# Mutating a minibinder against a DUF4259 protein

The target was the DUF4259 domain-containing protein from *Phragmitibacter flavus*.

Target sequence: MLIFLQKRRLSRSSVKNMGAWGTRSFENDQAMDWLDGFRDAPSERFITATLSDPCDSADSDPEGAIAAGEVVSYLCGIPPEVPHDELKGLPWISISPFLRRDAARALNRVMNSSWLRSSWEETELLDAWIAEITDLQRRLTKQ

Starting minibinder sequence: SKEEAMKEFKELARAFIKAGNFTAAYYVQKAFKSKLSSEDAKKVLRELYEEIKKEPGPDKEEFLDVIEYLIKKLN

A model of the two together, with the target as the first chain:
Amino acid sequence: MLIFLQKRRLSRSSVKNMGAWGTRSFENDQAMDWLDGFRDAPSERFITATLSDPCDSADSDPEGAIAAGEVVSYLCGIPPEVPHDELKGLPWISISPFLRRDAARALNRVMNSSWLRSSWEETELLDAWIAEITDLQRRLTKQ
Amino acid sequence: SKEEAMKEFKELARAFIKAGNFTAAYYVQKAFKSKLSSEDAKKVLRELYEEIKKEPGPDKEEFLDVIEYLIKKLN
């Protein structure tokens, strides 16, 4: 337990202003803030607004985009092997047949070309973070 | 007019598909159901399909697949 906590503290330099305690999709303040916003007024538009600009502008939210991808995966009934407790009781909404594709495209950009990727590159945890995003992409593209 | 609606539909669908915002393209089609018959909407989408088919790009096959899905949803 102590070694695990020390590894989480070593990754904090990657997202100094947002606070992170691990590499899983909701183990950071920005993803939790995004999720709170979604729960307050659930809508597909809230999801697509985040996914349409995941990492290219000053107002983009790559951690929010990852959270949005997890919500899409959850609404489609394809959770990860280890569930995200943060999504328990998530309100159901109707989503377009293309939202999974939109999410997968956004996550590919976050994983390959975002400042968030650059931050994880400075840590020993990059591979763990990539594994989380790759698993999410697999779930979003699963037939 | 019908001609104006067909032009507007094509422009919006092309823009959203090329941007990779397929959910927006889907809702554009639904919004135009009140302005265009299924046959006119299919004609526009088939024209867009042939135009995109002729263009190079790494995402071309995905764009064409999306257009085919949109046509199928019209009938």

Structures and outcomes alike were computed rather than measured, with each effect drawn from a comparison of predicted interfaces.

## Design 1: tryptophan in place of Phe22

Tryptophan in place of Phe22, in the binder's second helix, was predicted to weaken binding greatly. The phenylalanine had rested against the target's Phe98, Arg101 and Arg105, with its backbone hydrogen-bonded to target Asp102. The variant had no reliable placement on the target, perhaps because the larger ring fitted poorly. The starting design remained the incumbent, the best design so far.

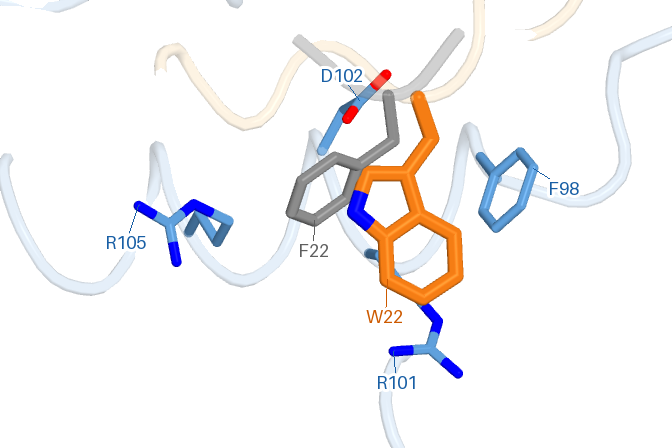
Tryptophan (orange) in place of Phe22 (gray), laid onto the earlier pose, with target Phe98, Arg101, Asp102 and Arg105 in blue. Only one of the repeated predictions is pictured each time, with dashes for its possible hydrogen bonds; a bond that most other predictions lack is treated as absent in the text.

## Design 2: methionine in place of Asn21

With methionine in place of Asn21, in a binder loop, predicted affinity was essentially unchanged. Asparagine had only grazed the target's Ser52 and Asp102, whereas methionine settled against Ser52. A greasy side chain probably had little to gain from a small polar partner, and the mutation was not kept.

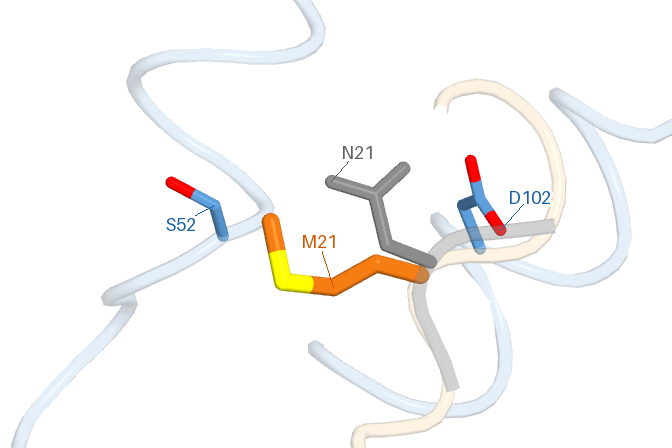
Methionine in place of Asn21, with target Ser52 and Asp102.

## Design 3: glutamate in place of Asp65

Glutamate in place of Asp65, in the binder's fourth helix, ranked about level with the incumbent. Aspartate had hardly reached the target's Arg101, and the longer glutamate formed a salt bridge with it. That arginine already had a partner in binder Glu62, which may explain why the new pairing added so little. Asp65 stayed.

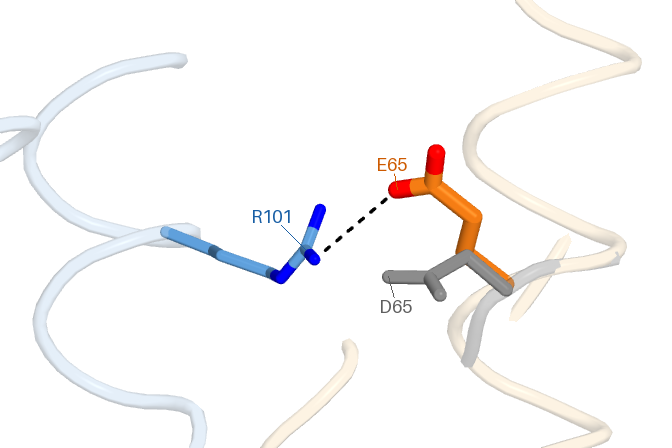
Glutamate in place of Asp65, with target Arg101.

## Design 4: tyrosine in place of Leu70

Predicted affinity decreased sharply with tyrosine in place of Leu70. This leucine, on the binder's fourth helix, had made a hydrophobic contact with the target's Phe98. No convincing complex emerged for the variant, suggesting that a rigid ring with a polar tip was hard to accommodate there. The mutation was dropped.

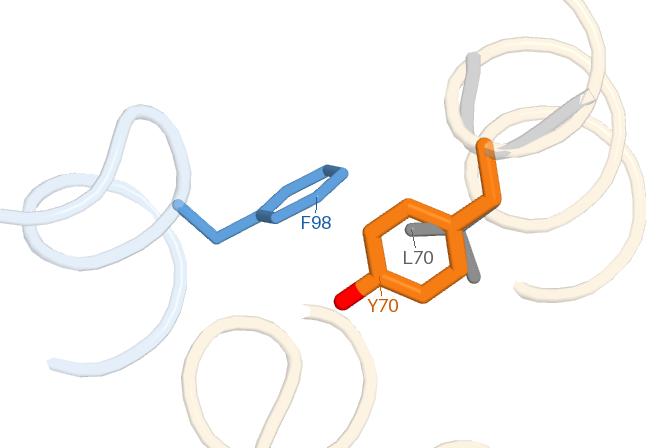
Tyrosine in place of Leu70, overlaid on the earlier pose, with target Phe98.

## Design 5: glutamine in place of Tyr26

The design with glutamine in place of Tyr26 ranked far worse and was set aside. From the binder's second helix, the tyrosine had lain across the target's Ser96, Pro97 and Phe98. With glutamine, the binder's position became uncertain. Aromatic rings pair well with proline and phenylalanine, and a flexible amide probably could not supply the same broad surface.

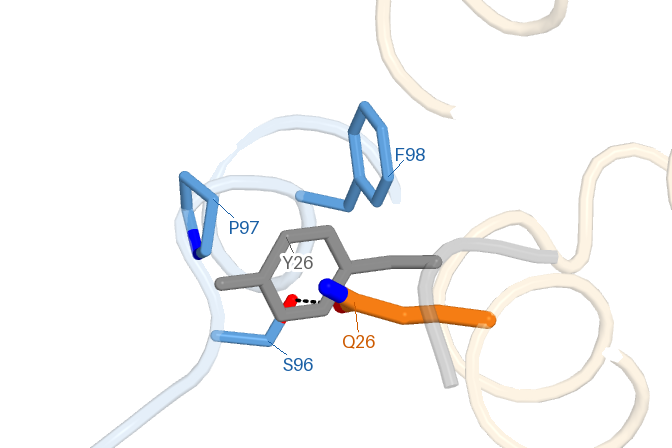
Glutamine in place of Tyr26, with target Ser96, Pro97 and Phe98.

## Design 6: alanine in place of Val66

Alanine in place of Val66 was predicted to impair binding severely, so the incumbent stood. The valine, in the binder's fourth helix, had nestled against the target's Phe98 and Arg101. The variant could not be placed with confidence, but trimming the side chain to a methyl group plausibly left a gap beside them.

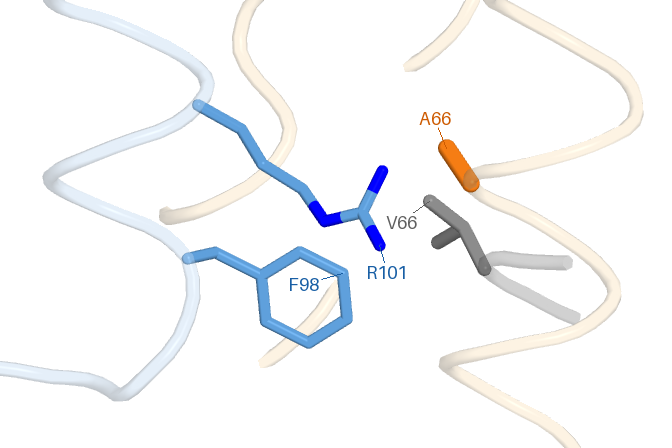
Alanine in place of Val66, with target Phe98 and Arg101.

## Design 7: isoleucine in place of Phe22

Predicted affinity was far lower with isoleucine in place of the binder's Phe22, and the mutation was discarded. The original ring had touched target Phe98, Arg101 and Arg105, while the variant gave no dependable bound structure. Being hydrophobic was apparently not enough, since the site seemed to suit a flat ring of phenylalanine's size.

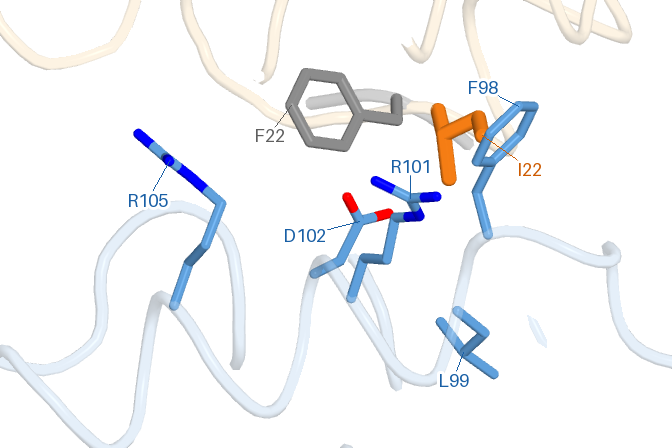
Isoleucine in place of Phe22, laid onto the earlier pose, with target Phe98, Leu99, Arg101, Asp102 and Arg105.

## Design 8: asparagine in place of Glu62

Asparagine in place of Glu62 ranked far worse than the incumbent. The glutamate had reached from the binder's fourth helix to form salt bridges with the target's Arg101 and Arg105. Asparagine, shorter and neutral, could not offer that charge pairing, a likely reason why no trustworthy complex was found. Glu62 was retained.

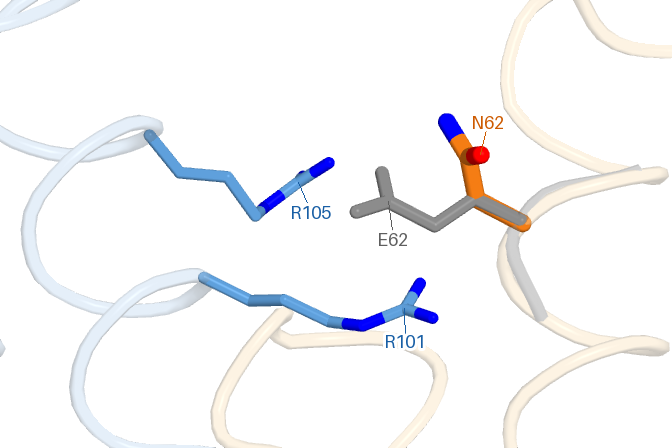
Asparagine in place of Glu62, overlaid on the earlier pose, with target Arg101 and Arg105.

## Design 9: isoleucine in place of Val66

Putting isoleucine in place of the binder's Val66 was predicted to weaken binding drastically. Valine had fitted against target Phe98 and Arg101, yet a single extra carbon left the bound arrangement unresolved. Together with the alanine result, this suggested a space closely matched to valine, which stayed.

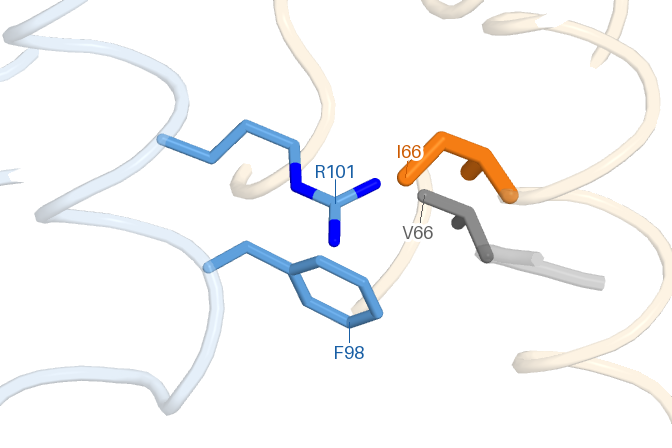
Isoleucine in place of Val66, with target Phe98 and Arg101.

## Design 10: glutamate in place of Lys73

Predicted affinity increased with glutamate in place of Lys73, near the end of the binder's fourth helix. Neither residue made a lasting contact with the target, so the contacts did not explain the gain. Reversing the charge might have suited the target's arginine-rich patch from a distance. This design became the incumbent, and Glu73 was carried forward.

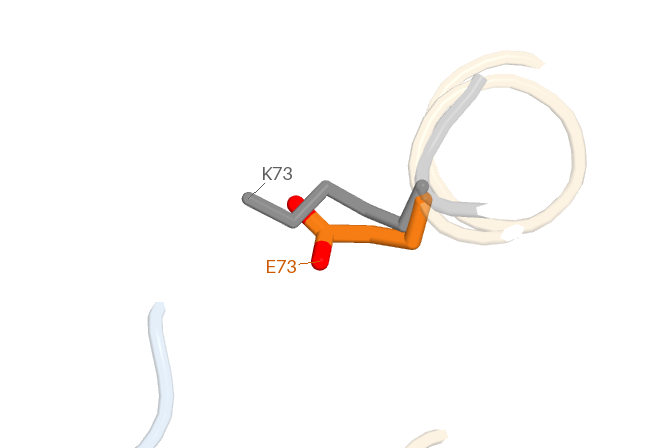
Glutamate in place of Lys73, with no target residue near enough to be drawn.

## Design 11: tryptophan in place of Phe22, alongside Glu73

On the binder carrying Glu73, tryptophan in place of Phe22 ranked far worse and was rejected. Like phenylalanine, it lay against target Phe98, Arg101 and Arg105 and made a backbone hydrogen bond to Asp102.

The differences lay elsewhere. Binder Glu62 lost its salt bridge to target Arg101, while binder Val66 and Tyr69 parted from target Phe98 and Pro97, respectively. In exchange, binder Asp59 gained a salt bridge to target Arg109, and binder Thr23 and Tyr69 met target Glu44 and Arg101, respectively. The bigger ring seemed to fit only by unsettling its neighbors.

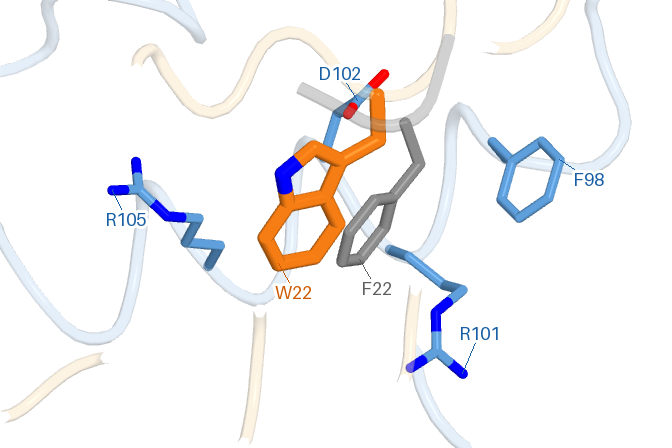
Tryptophan in place of Phe22, with target Phe98, Arg101, Asp102 and Arg105.

## Design 12: proline in place of Asp65

Proline in place of the binder's Asp65 was predicted to impair binding greatly, leaving the incumbent unchanged. Both residues only brushed target Arg101, but the salt bridge from binder Glu62 to that arginine disappeared. Since glutamate had been tolerated at position 65, the likely culprit was proline's tendency to distort a helix.

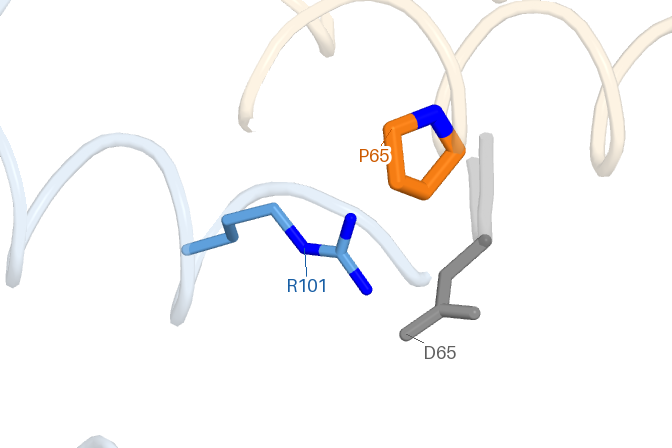
Proline in place of Asp65, with target Arg101.

## Design 13: tyrosine in place of Gly20

With tyrosine in place of Gly20, in a binder loop, predicted affinity was much lower. Glycine had made only glancing contact with target Asp102 and Arg105. Tyrosine leaned on Arg105 and hydrogen-bonded to it, and binder Thr23 picked up target Glu44, but binder Glu62 lost its salt bridge to target Arg101. The ring may have disturbed the arginines, or the loop may have needed glycine's backbone freedom. Gly20 was kept.

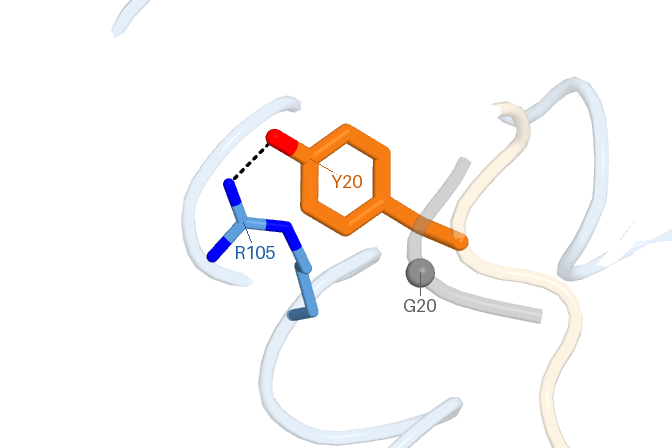
Tyrosine in place of Gly20, with target Arg105.

## Design 14: glutamate in place of Phe22

Glutamate in place of the binder's Phe22 decreased predicted affinity steeply and was not adopted. The ring's contacts with target Phe98, Arg101 and Arg105 gave way to an uncertain complex. Although an acid could in principle pair with those arginines, the results for tryptophan, isoleucine and glutamate all pointed to a need for phenylalanine's size and shape.

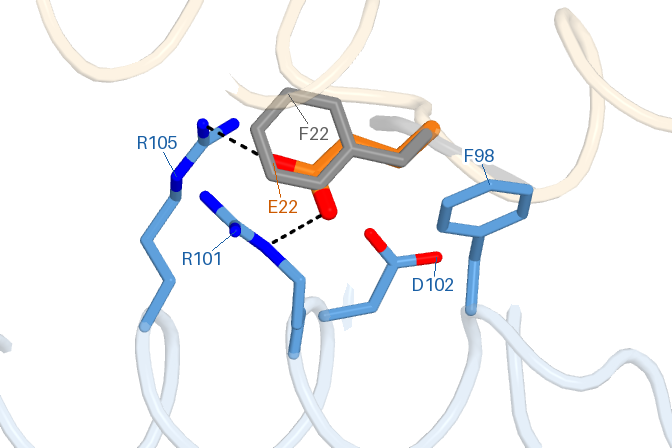
Glutamate in place of Phe22, with target Phe98, Arg101, Asp102 and Arg105.

## Design 15: isoleucine in place of Tyr69

Isoleucine in place of Tyr69, in the binder's fourth helix, was predicted to strengthen binding. Tyrosine had touched the target's Pro97 and Phe98, whereas isoleucine engaged only Phe98. A compact hydrophobic side chain may have fitted that ring more comfortably, though the contacts alone did not account for the gain. Ile69 joined Glu73 in the new incumbent.

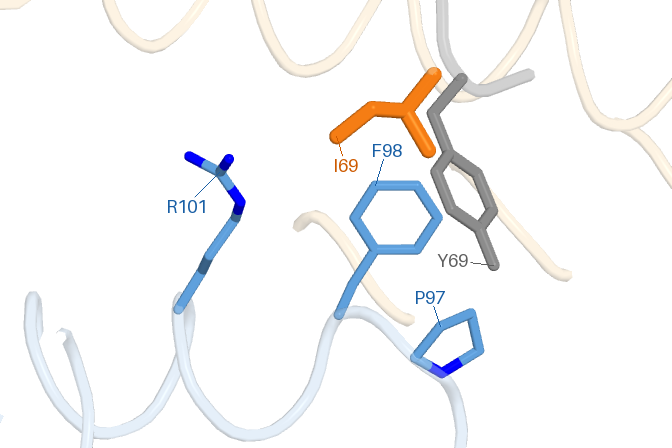
Isoleucine in place of Tyr69, with target Pro97, Phe98 and Arg101.

## Design 16: glutamate in place of Ala24

Predicted affinity was higher with glutamate in place of Ala24, in the binder's second helix. Alanine had made no consistent contact, while glutamate formed a salt bridge with the target's Arg45. Binder Tyr27 also came to rest against that arginine. Binder Thr23 and Tyr27 lost their packing against target Ser96, although Thr23 kept its hydrogen bond to it. Engaging Arg45 probably outweighed those losses, and this design became the incumbent.

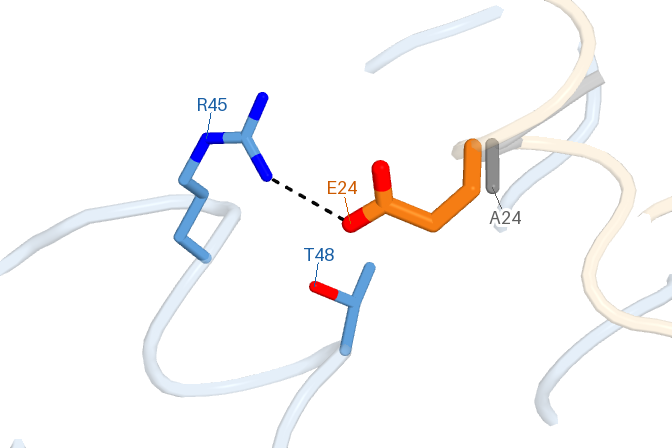
Glutamate in place of Ala24, with target Arg45 and Thr48.

## What this target wanted from a binder

Design 16, carrying Glu24, Ile69 and Glu73, was the best overall. It ranked far better than the start, and its interface was predicted with confidence.

Final sequence: SKEEAMKEFKELARAFIKAGNFTEAYYVQKAFKSKLSSEDAKKVLRELYEEIKKEPGPDKEEFLDVIEILIKELN

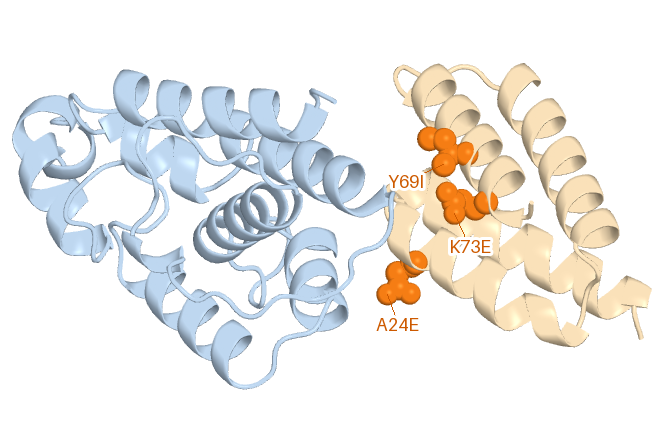
The final complex, with the target in pale blue, the binder in pale orange and side chains that differ from the start as orange spheres.

The predictions favored a closely fitted hydrophobic cluster around the target's Phe98. On the binder, that meant phenylalanine at 22, an aromatic tyrosine at 26, and the aliphatic side chains of Val66, Ile69 and Leu70. Beside the cluster, binder Thr23 hydrogen-bonded to target Ser96, Asp102 and the Leu99 backbone, and binder Tyr27 to target Glu44, though neither binder position was varied.

They also favored acidic side chains facing the target's arginines: binder Glu62 for Arg101 and Arg105, and binder Glu24 for Arg45. Binder Asp59, never mutated, paired with Arg105 as well, and glutamate was preferred to lysine at binder position 73 without any persistent contact.

The changes to avoid in the binder, according to the predictions, were resizing Phe22 or Val66, removing the ring at 26 or the charge at 62, putting tyrosine at 20 or 70, and placing proline in the helix at 65. Added contacts did not in themselves raise predicted affinity, and the favored designs all preserved the packing around target Phe98 and the salt bridge from binder Glu62 to target Arg101.